# Interface mutations in a minibinder against UPF0251 protein Teth514_1147

Target, Teth514_1147 from *Thermoanaerobacter* sp.: MPRPPKCRWVRSEPNVTHFKPVGVPMSMLDEVILTVEELEAIRLKDLEGLEQEECADMMKVSRPTFFRIINSARQKVADALVNGKAIRVEGGNYRVYEEEQRGHRGMRHRHGH

Starting 74-residue minibinder: HHEEEDEEEEEEQALERAEDRRWLNTLAARFAEAARNGIRFSPGMQNFMRRLAKRMRQMGMERAVRLVLRALYQ

The two are predicted to dock like this:
Amino acid sequence: MPRPPKCRWVRSEPNVTHFKPVGVPMSMLDEVILTVEELEAIRLKDLEGLEQEECADMMKVSRPTFFRIINSARQKVADALVNGKAIRVEGGNYRVYEEEQRGHRGMRHRHGH
Amino acid sequence: HHEEEDEEEEEEQALERAEDRRWLNTLAARFAEAARNGIRFSPGMQNFMRRLAKRMRQMGMERAVRLVLRALYQ
């Protein structure tokens, strides 16, 4: 029985979900799908500069799981840049800290910690 | 026992940083190549490029920073 993917925690829903070359119609572009957790992995590792262990902790996944996510994300970005593809941020198996924090703020147990 | 674990962890982190540096250099080259070929970047991509350049500068990657900034402000 295949192991289901663990939920990955991300800071927020992305505001911008499409990245494409300017001046090329979408109908002429192949598309790469980058999942929300893949975008978060790039943010943590490549924009914030955190090491894999801390990135994995932030996303509440194992280090090997983070490694797979970041490698997949990096390959997709490279593909899009080299081959002139659009990137669409969509899907994934994730939970948002801001939404979960709103729910957790209602939990008495965590507040009493 | 602890010293061996510390040295192994430091070596793994050094390899990780080297891989990150190689990836960032590759990305800077890709942006420079795209710009040379006349590609213009969306505002979202420009924001990503600016944040990458900041990270590259923090890592002392002066050439990569120049490549990204030239591509950004062509």

The target site combines nonpolar loop residues (Val16, Phe19, Pro21, Val22), nonpolar helical residues (Ile42, Leu47, Leu81, Val82) and charged groups (Lys45, Asp46, Glu51, Arg74). All structures and binding outcomes here are computed rather than measured. Each design is made from, and compared with, the template, meaning the best design so far. Mutated residues belong to the binder and their contact partners to the target.

## Arg30→Ala

Arg30 lies in helix 1, and its contacts are uncertain because the starting binder cannot be placed reliably. The mutation is predicted to stabilize the complex, and this design becomes the template. Ala30 rests against target Leu81, suggesting that a small nonpolar group fits there better than a long, charged one.

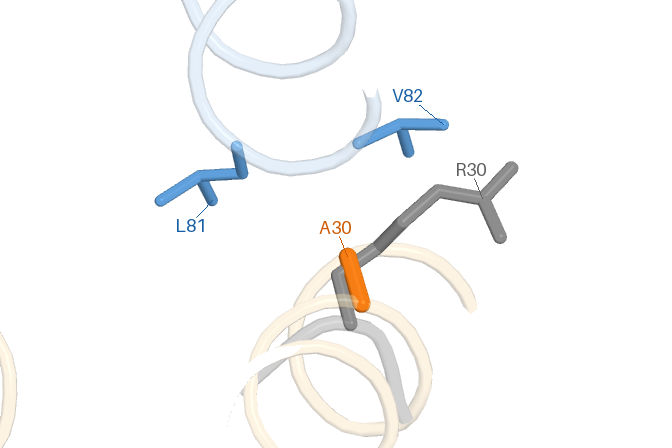
Arg30→Ala beside target Leu81 and Val82, with the old side chain gray, the new one orange and target residues blue. Here and below, any dashes link polar atoms that lie close in one sampled model; the description keeps to bonds found in a majority of the models.

## Arg51→Phe

Arg51, in helix 2, contacts target Leu47 and forms a salt bridge with Glu48. With phenylalanine, predicted affinity is severely compromised, so the template stays. No reliable binding mode remains, perhaps because this position cannot accommodate a rigid aromatic ring.

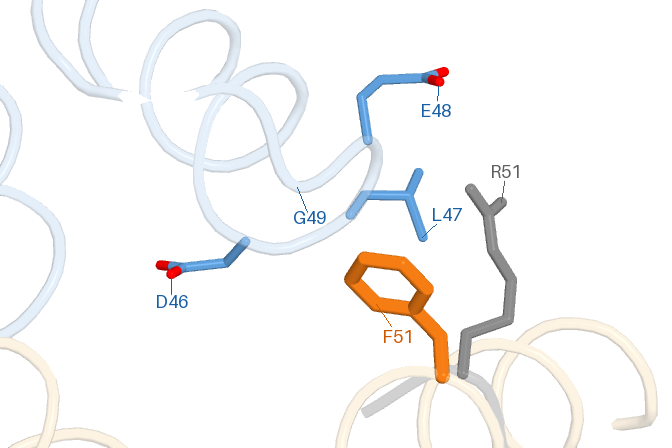
Arg51→Phe with target Leu47 and Glu48, the old binder overlaid on the new pose.

## Glu16→Tyr, Asp20→Tyr, Gly44→Ala

In helix 1, Glu16 pairs with target Lys45 and hydrogen-bonds to the Gln52 backbone, while Asp20 bridges Lys45 and Arg74. Gly44, in helix 2, grazes Phe19. Modeling suggests a large loss of affinity, and the template is kept. The binder's placement becomes uncertain, plausibly because neutral tyrosines cannot replace the salt bridges.

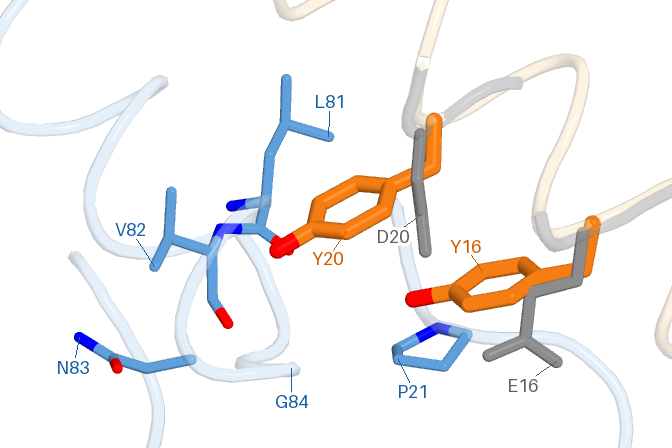
Glu16→Tyr and Asp20→Tyr with target Pro21, Leu81 and Val82, the old binder overlaid on the new pose.

## Gln13→Arg, Ile39→Thr, Ser42→Asp

Gln13, in helix 1, has no lasting partner. In the binder's loop, Ile39 contacts target Pro21, and Ser42 brushes Lys20 and Val22. Together the mutations greatly stabilize the modeled complex and are carried forward.

Arg13 now lies against target Glu51, and binder Glu16 is no longer close to that like charge. Asp42 contacts Phe19 and hydrogen-bonds to the Lys20 backbone, while Thr39 only skims Pro21. The added contacts may anchor both helix and loop, although no single mutation can be credited.

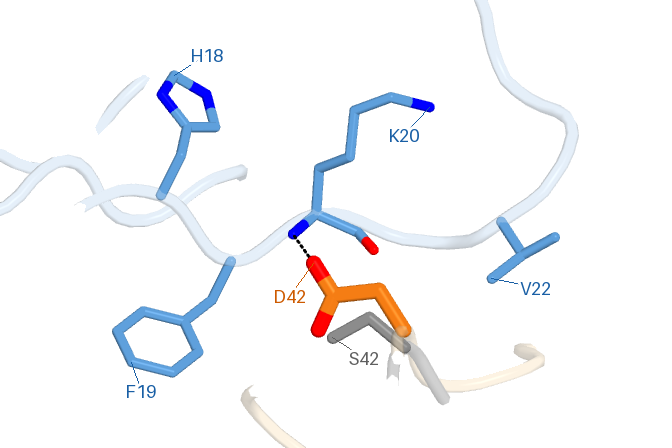
Ser42→Asp with target Phe19, Lys20 and Val22.

## Gly44→Pro

Gly44 lightly touches target Val16 and Phe19. With proline, predicted affinity is roughly conserved, and the template stays. The ring sits more fully against both residues, and binder Asp42 gains packing with target Lys20, but these contacts bring no clear benefit.

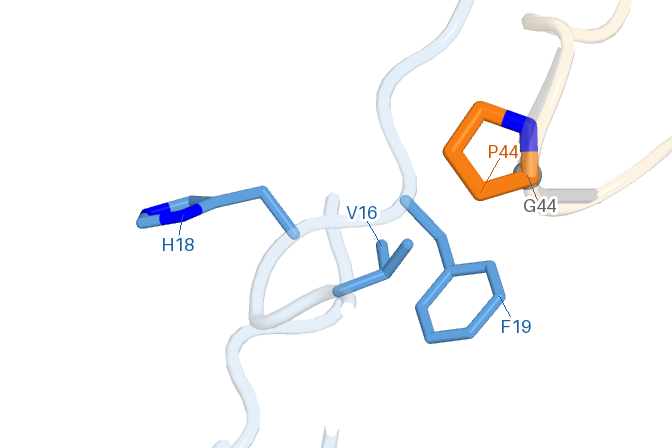
Gly44→Pro with target Val16, His18 and Phe19.

## Asp42→Glu, Met45→Trp, Arg55→His

Asp42 engages target Phe19 and Lys20. In helix 2, Met45 touches Phe19, and Arg55 touches Leu47 and Gly49. Modeling suggests that the binder retains about the same affinity, and the mutations are not adopted. Glu42 forms a salt bridge with Lys20, Trp45 extends to Leu81 and Ile87, and His55 meets Asp46 and Leu47. These gains may merely balance the contacts given up.

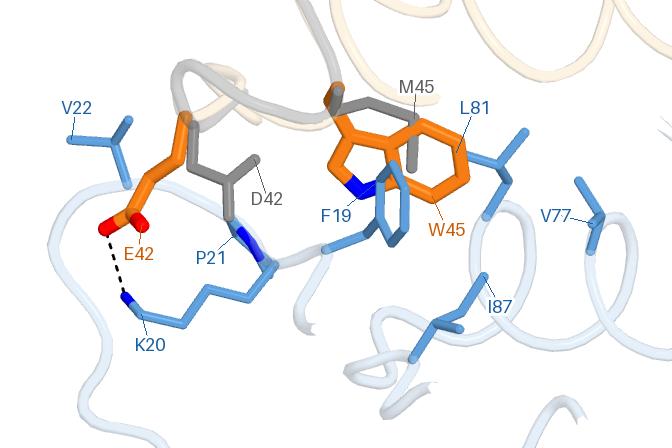
Asp42→Glu and Met45→Trp with target Phe19, Lys20, Leu81 and Ile87.

## Asp20→Tyr, Phe31→Leu, Arg40→Leu

Asp20 pairs with target Lys45 and Arg74, Phe31 in helix 1 contacts Leu81, and loop residue Arg40 shares a backbone hydrogen bond with Val22. The mutations are predicted to destabilize the complex severely and are dropped. No dependable pose emerges. Loss of the Asp20 salt bridges is a likely cause, though it is not tested alone.

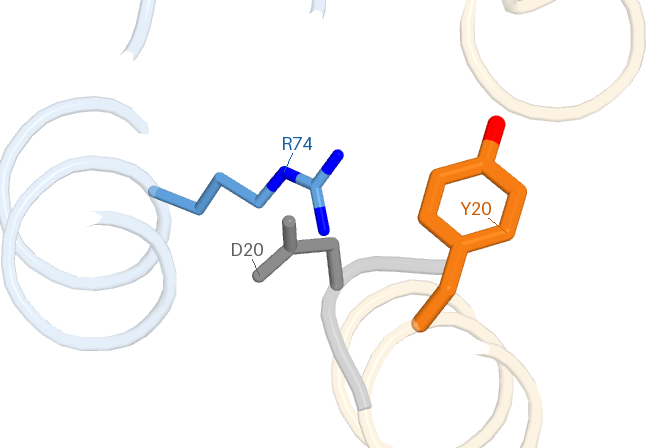
Asp20→Tyr with target Arg74, the old binder overlaid on the new pose.

## Arg22→Ala, Glu33→Phe, Gly44→Pro

Arg22 and Glu33, in helix 1, make no persistent target contact, and Gly44 grazes Val16 and Phe19. Predicted affinity is slightly improved, making this design the template. Ala22 stays off the interface, Phe33 reaches target Val82, and Pro44 settles against Val16 and Phe19. Since proline alone changes little, the new hydrophobic contact at Val82 may contribute.

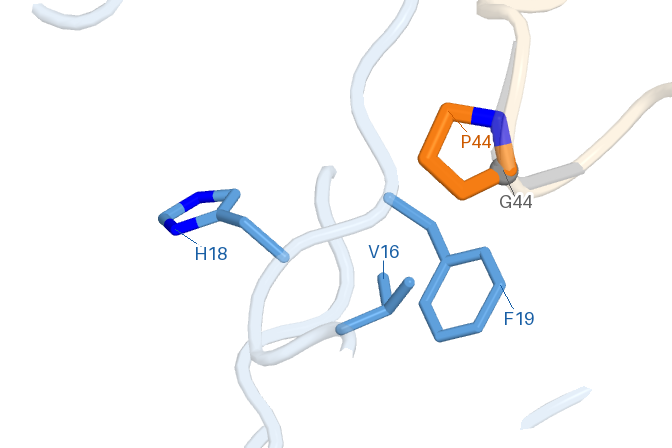
Gly44→Pro beside target Val16, His18 and Phe19.

## Glu16→Asn, Trp23→Asp, Phe48→Asn

Glu16 pairs with target Lys45. Trp23, in helix 1, hydrogen-bonds to Asp46 and covers Arg74 and Ala78, while Phe48, in helix 2, contacts Ile42 and Leu47. Modeling suggests a sharp loss of affinity, so the template stands. The binder no longer docks convincingly, probably because a charge pair and two aromatic anchors disappear together.

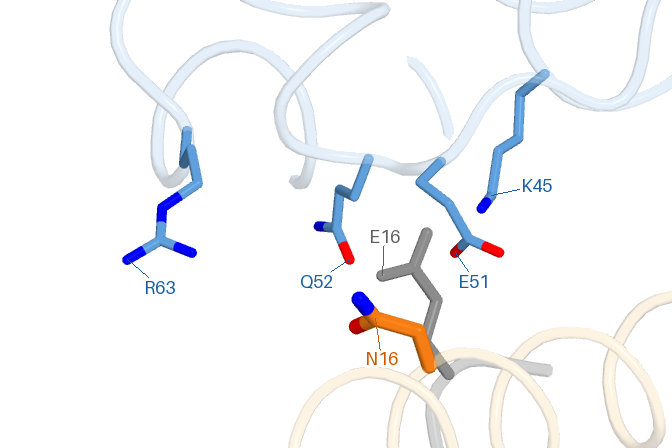
Glu16→Asn with target Lys45, Glu51 and Gln52.

## Arg51→Met

In this template, Arg51 contacts target Leu47 and lies near the like-charged Arg11. Methionine leaves the predicted stability of the complex essentially unchanged and is not adopted. Met51 keeps the Leu47 contact, and binder Arg13 gains salt bridges with target Glu51 and Glu53. A flexible chain therefore seems to matter more than charge at position 51.

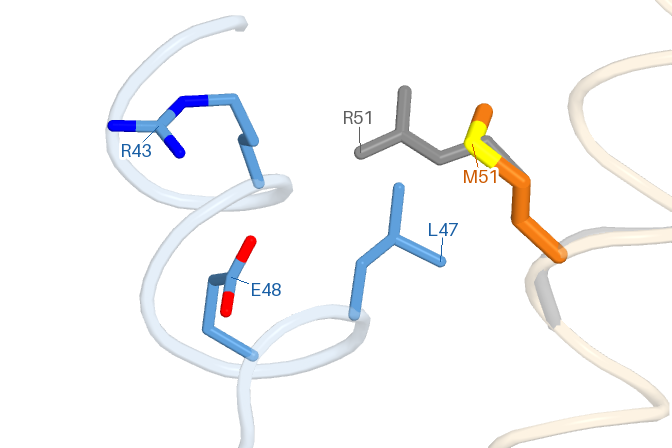
Arg51→Met with target Arg43, Leu47 and Glu48.

## Ala30→Leu, Arg40→Glu, Leu52→Ala

Ala30 touches target Leu81, Arg40 bonds to the Val22 backbone, and Leu52, in helix 2, contacts Leu47. Predicted affinity is compromised, and the template stays. Leu30 adds contact with Ala78 and Glu40 preserves the backbone bond, but Ala52 scarcely reaches Leu47. Thinner packing there may be costly, as may the approach of binder Asp20 to the like-charged target Asp46.

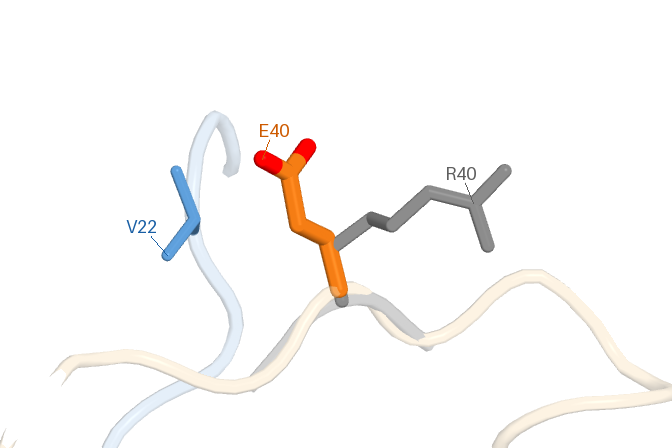
Arg40→Glu with target Val22.

## Asp20→Trp, Phe41→Ile, Arg55→Tyr

Asp20 bridges target Lys45 and Arg74, loop residue Phe41 brushes Val22 and Leu81, and Arg55 contacts Leu47 and Gly49. Modeling suggests that the binder loses much of its affinity, and the design is set aside. Its pose is unresolved, again consistent with a need for an acid at position 20, although the other mutations may contribute.

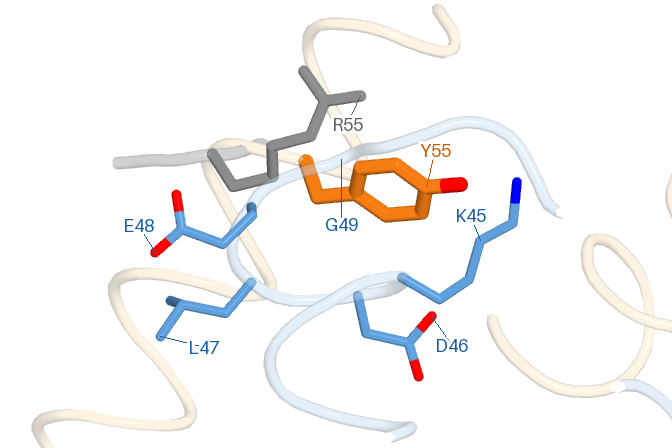
Arg55→Tyr with target Asp46, Leu47 and Gly49.

## Phe33→Val, Ala34→Leu, Pro44→Val

Phe33 contacts target Val82, its neighbor Ala34 grazes Leu81, and Pro44 covers Val16 and Phe19. The mutations strongly destabilize the modeled complex and are discarded. Leu34 meets Leu81 and Val44 keeps both partners, but Val33 loses Val82. Binder Asp42 also loses packing with target Lys20, and binder Asp20 nears target Asp46. These shifts do not fully explain so large a drop.

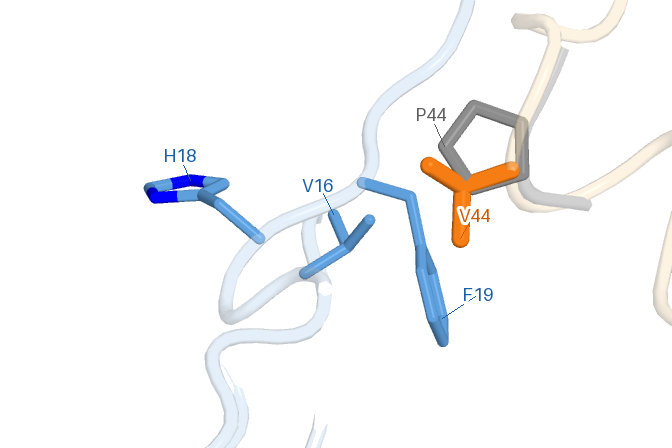
Pro44→Val with target Val16, His18 and Phe19.

## Arg13→Lys, Phe31→Trp, Phe33→Trp

Arg13, Phe31 and Phe33 contact target Glu51, Leu81 and Val82, respectively. Predicted affinity is reduced, so the template remains. All three partners are kept, and Lys13 adds a salt bridge with Glu51, but binder Leu24 leaves target Asp46. The larger rings may displace helix 1, though the contacts offer no clear explanation.

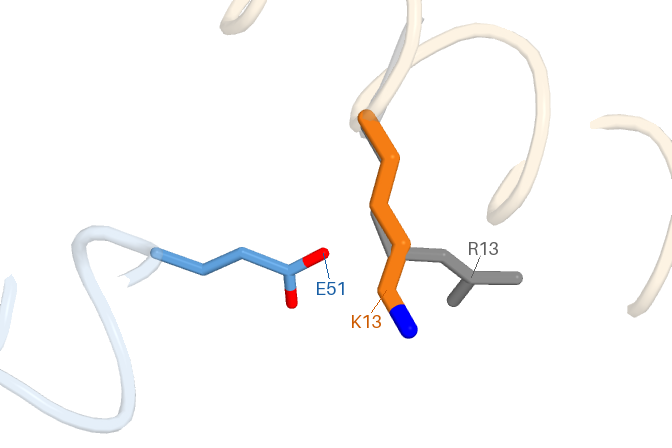
Arg13→Lys with target Glu51.

## Ala34→Leu, Pro44→Ser, Arg51→Ala

Ala34 skims target Leu81, Pro44 contacts Val16 and Phe19, and Arg51 lies against Leu47. Modeling suggests a loss of affinity, and the template is retained. The new residues reach the same partners, but binder Arg13, Leu24 and Ala30 lose packing with target Glu51, Asp46 and Leu81, respectively. The bulkier Leu34 might be nudging helix 1 out of position.

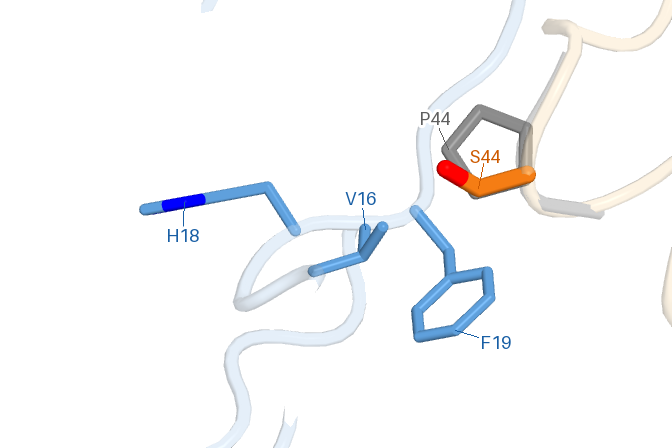
Pro44→Ser with target Val16, His18 and Phe19.

## Glu16→Asp, Leu27→Trp, Phe48→Met

Glu16 lies against target Lys45, Glu51 and Gln52, Leu27 in helix 1 grazes Val77 and Leu81, and Phe48 contacts Ile42 and Leu47. The mutations are predicted to destabilize the complex and are not kept.

Asp16 preserves the salt bridge and backbone hydrogen bond but loses packing, and Met48 trades Ile42 for Phe19. Trp27 reaches Ile42, Asp46, Arg74 and Val77, while binder Trp23 loses its hydrogen bond to target Asp46. The two tryptophans may compete for space.

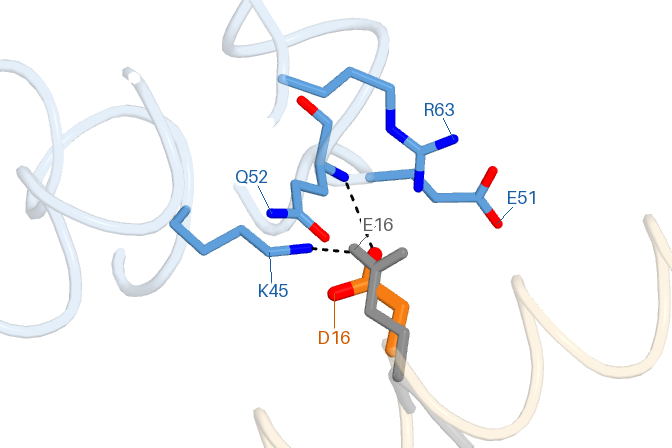
Glu16→Asp with target Lys45, Glu51 and Gln52.

## Final design and target preferences

The best design carries Gln13→Arg, Arg22→Ala, Arg30→Ala, Glu33→Phe, Ile39→Thr, Ser42→Asp and Gly44→Pro. Its interface is confidently modeled, and it is predicted to bind far better than the starting binder.

Final sequence: HHEEEDEEEEEERALERAEDRAWLNTLAAAFAFAARNGTRFDPPMQNFMRRLAKRMRQMGMERAVRLVLRALYQ

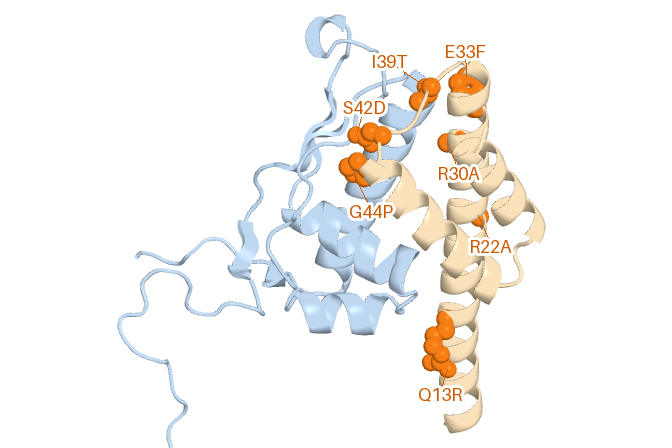
The final complex, with the target pale blue, the binder pale orange and mutated side chains as orange spheres.

On binder helix 1, the predictions favor acidic Glu16 and Asp20 facing the target's Lys45 and Arg74, arginines at 13 and 17 beside target Glu51, and Trp23 bonded to target Asp46. Small Ala30 and aromatic Phe31 and Phe33 cover target Leu81 and Val82. In the binder's loop, the Arg40 backbone and Asp42 hydrogen-bond to the target backbone at Val22 and Lys20. On helix 2, the predictions favor nonpolar Pro44 and Met45 against target Phe19, with Phe48, Leu52 and a long, flexible residue at 51 around target Leu47.

The predictions disfavor arginine at binder position 30 and phenylalanine at 51. Less certainly, because these mutations come in groups, they argue against removing the acids at 16 and 20, shrinking the hydrophobic residues at 23, 33, 48 and 52, or adding bulk at 27, 31 and 34.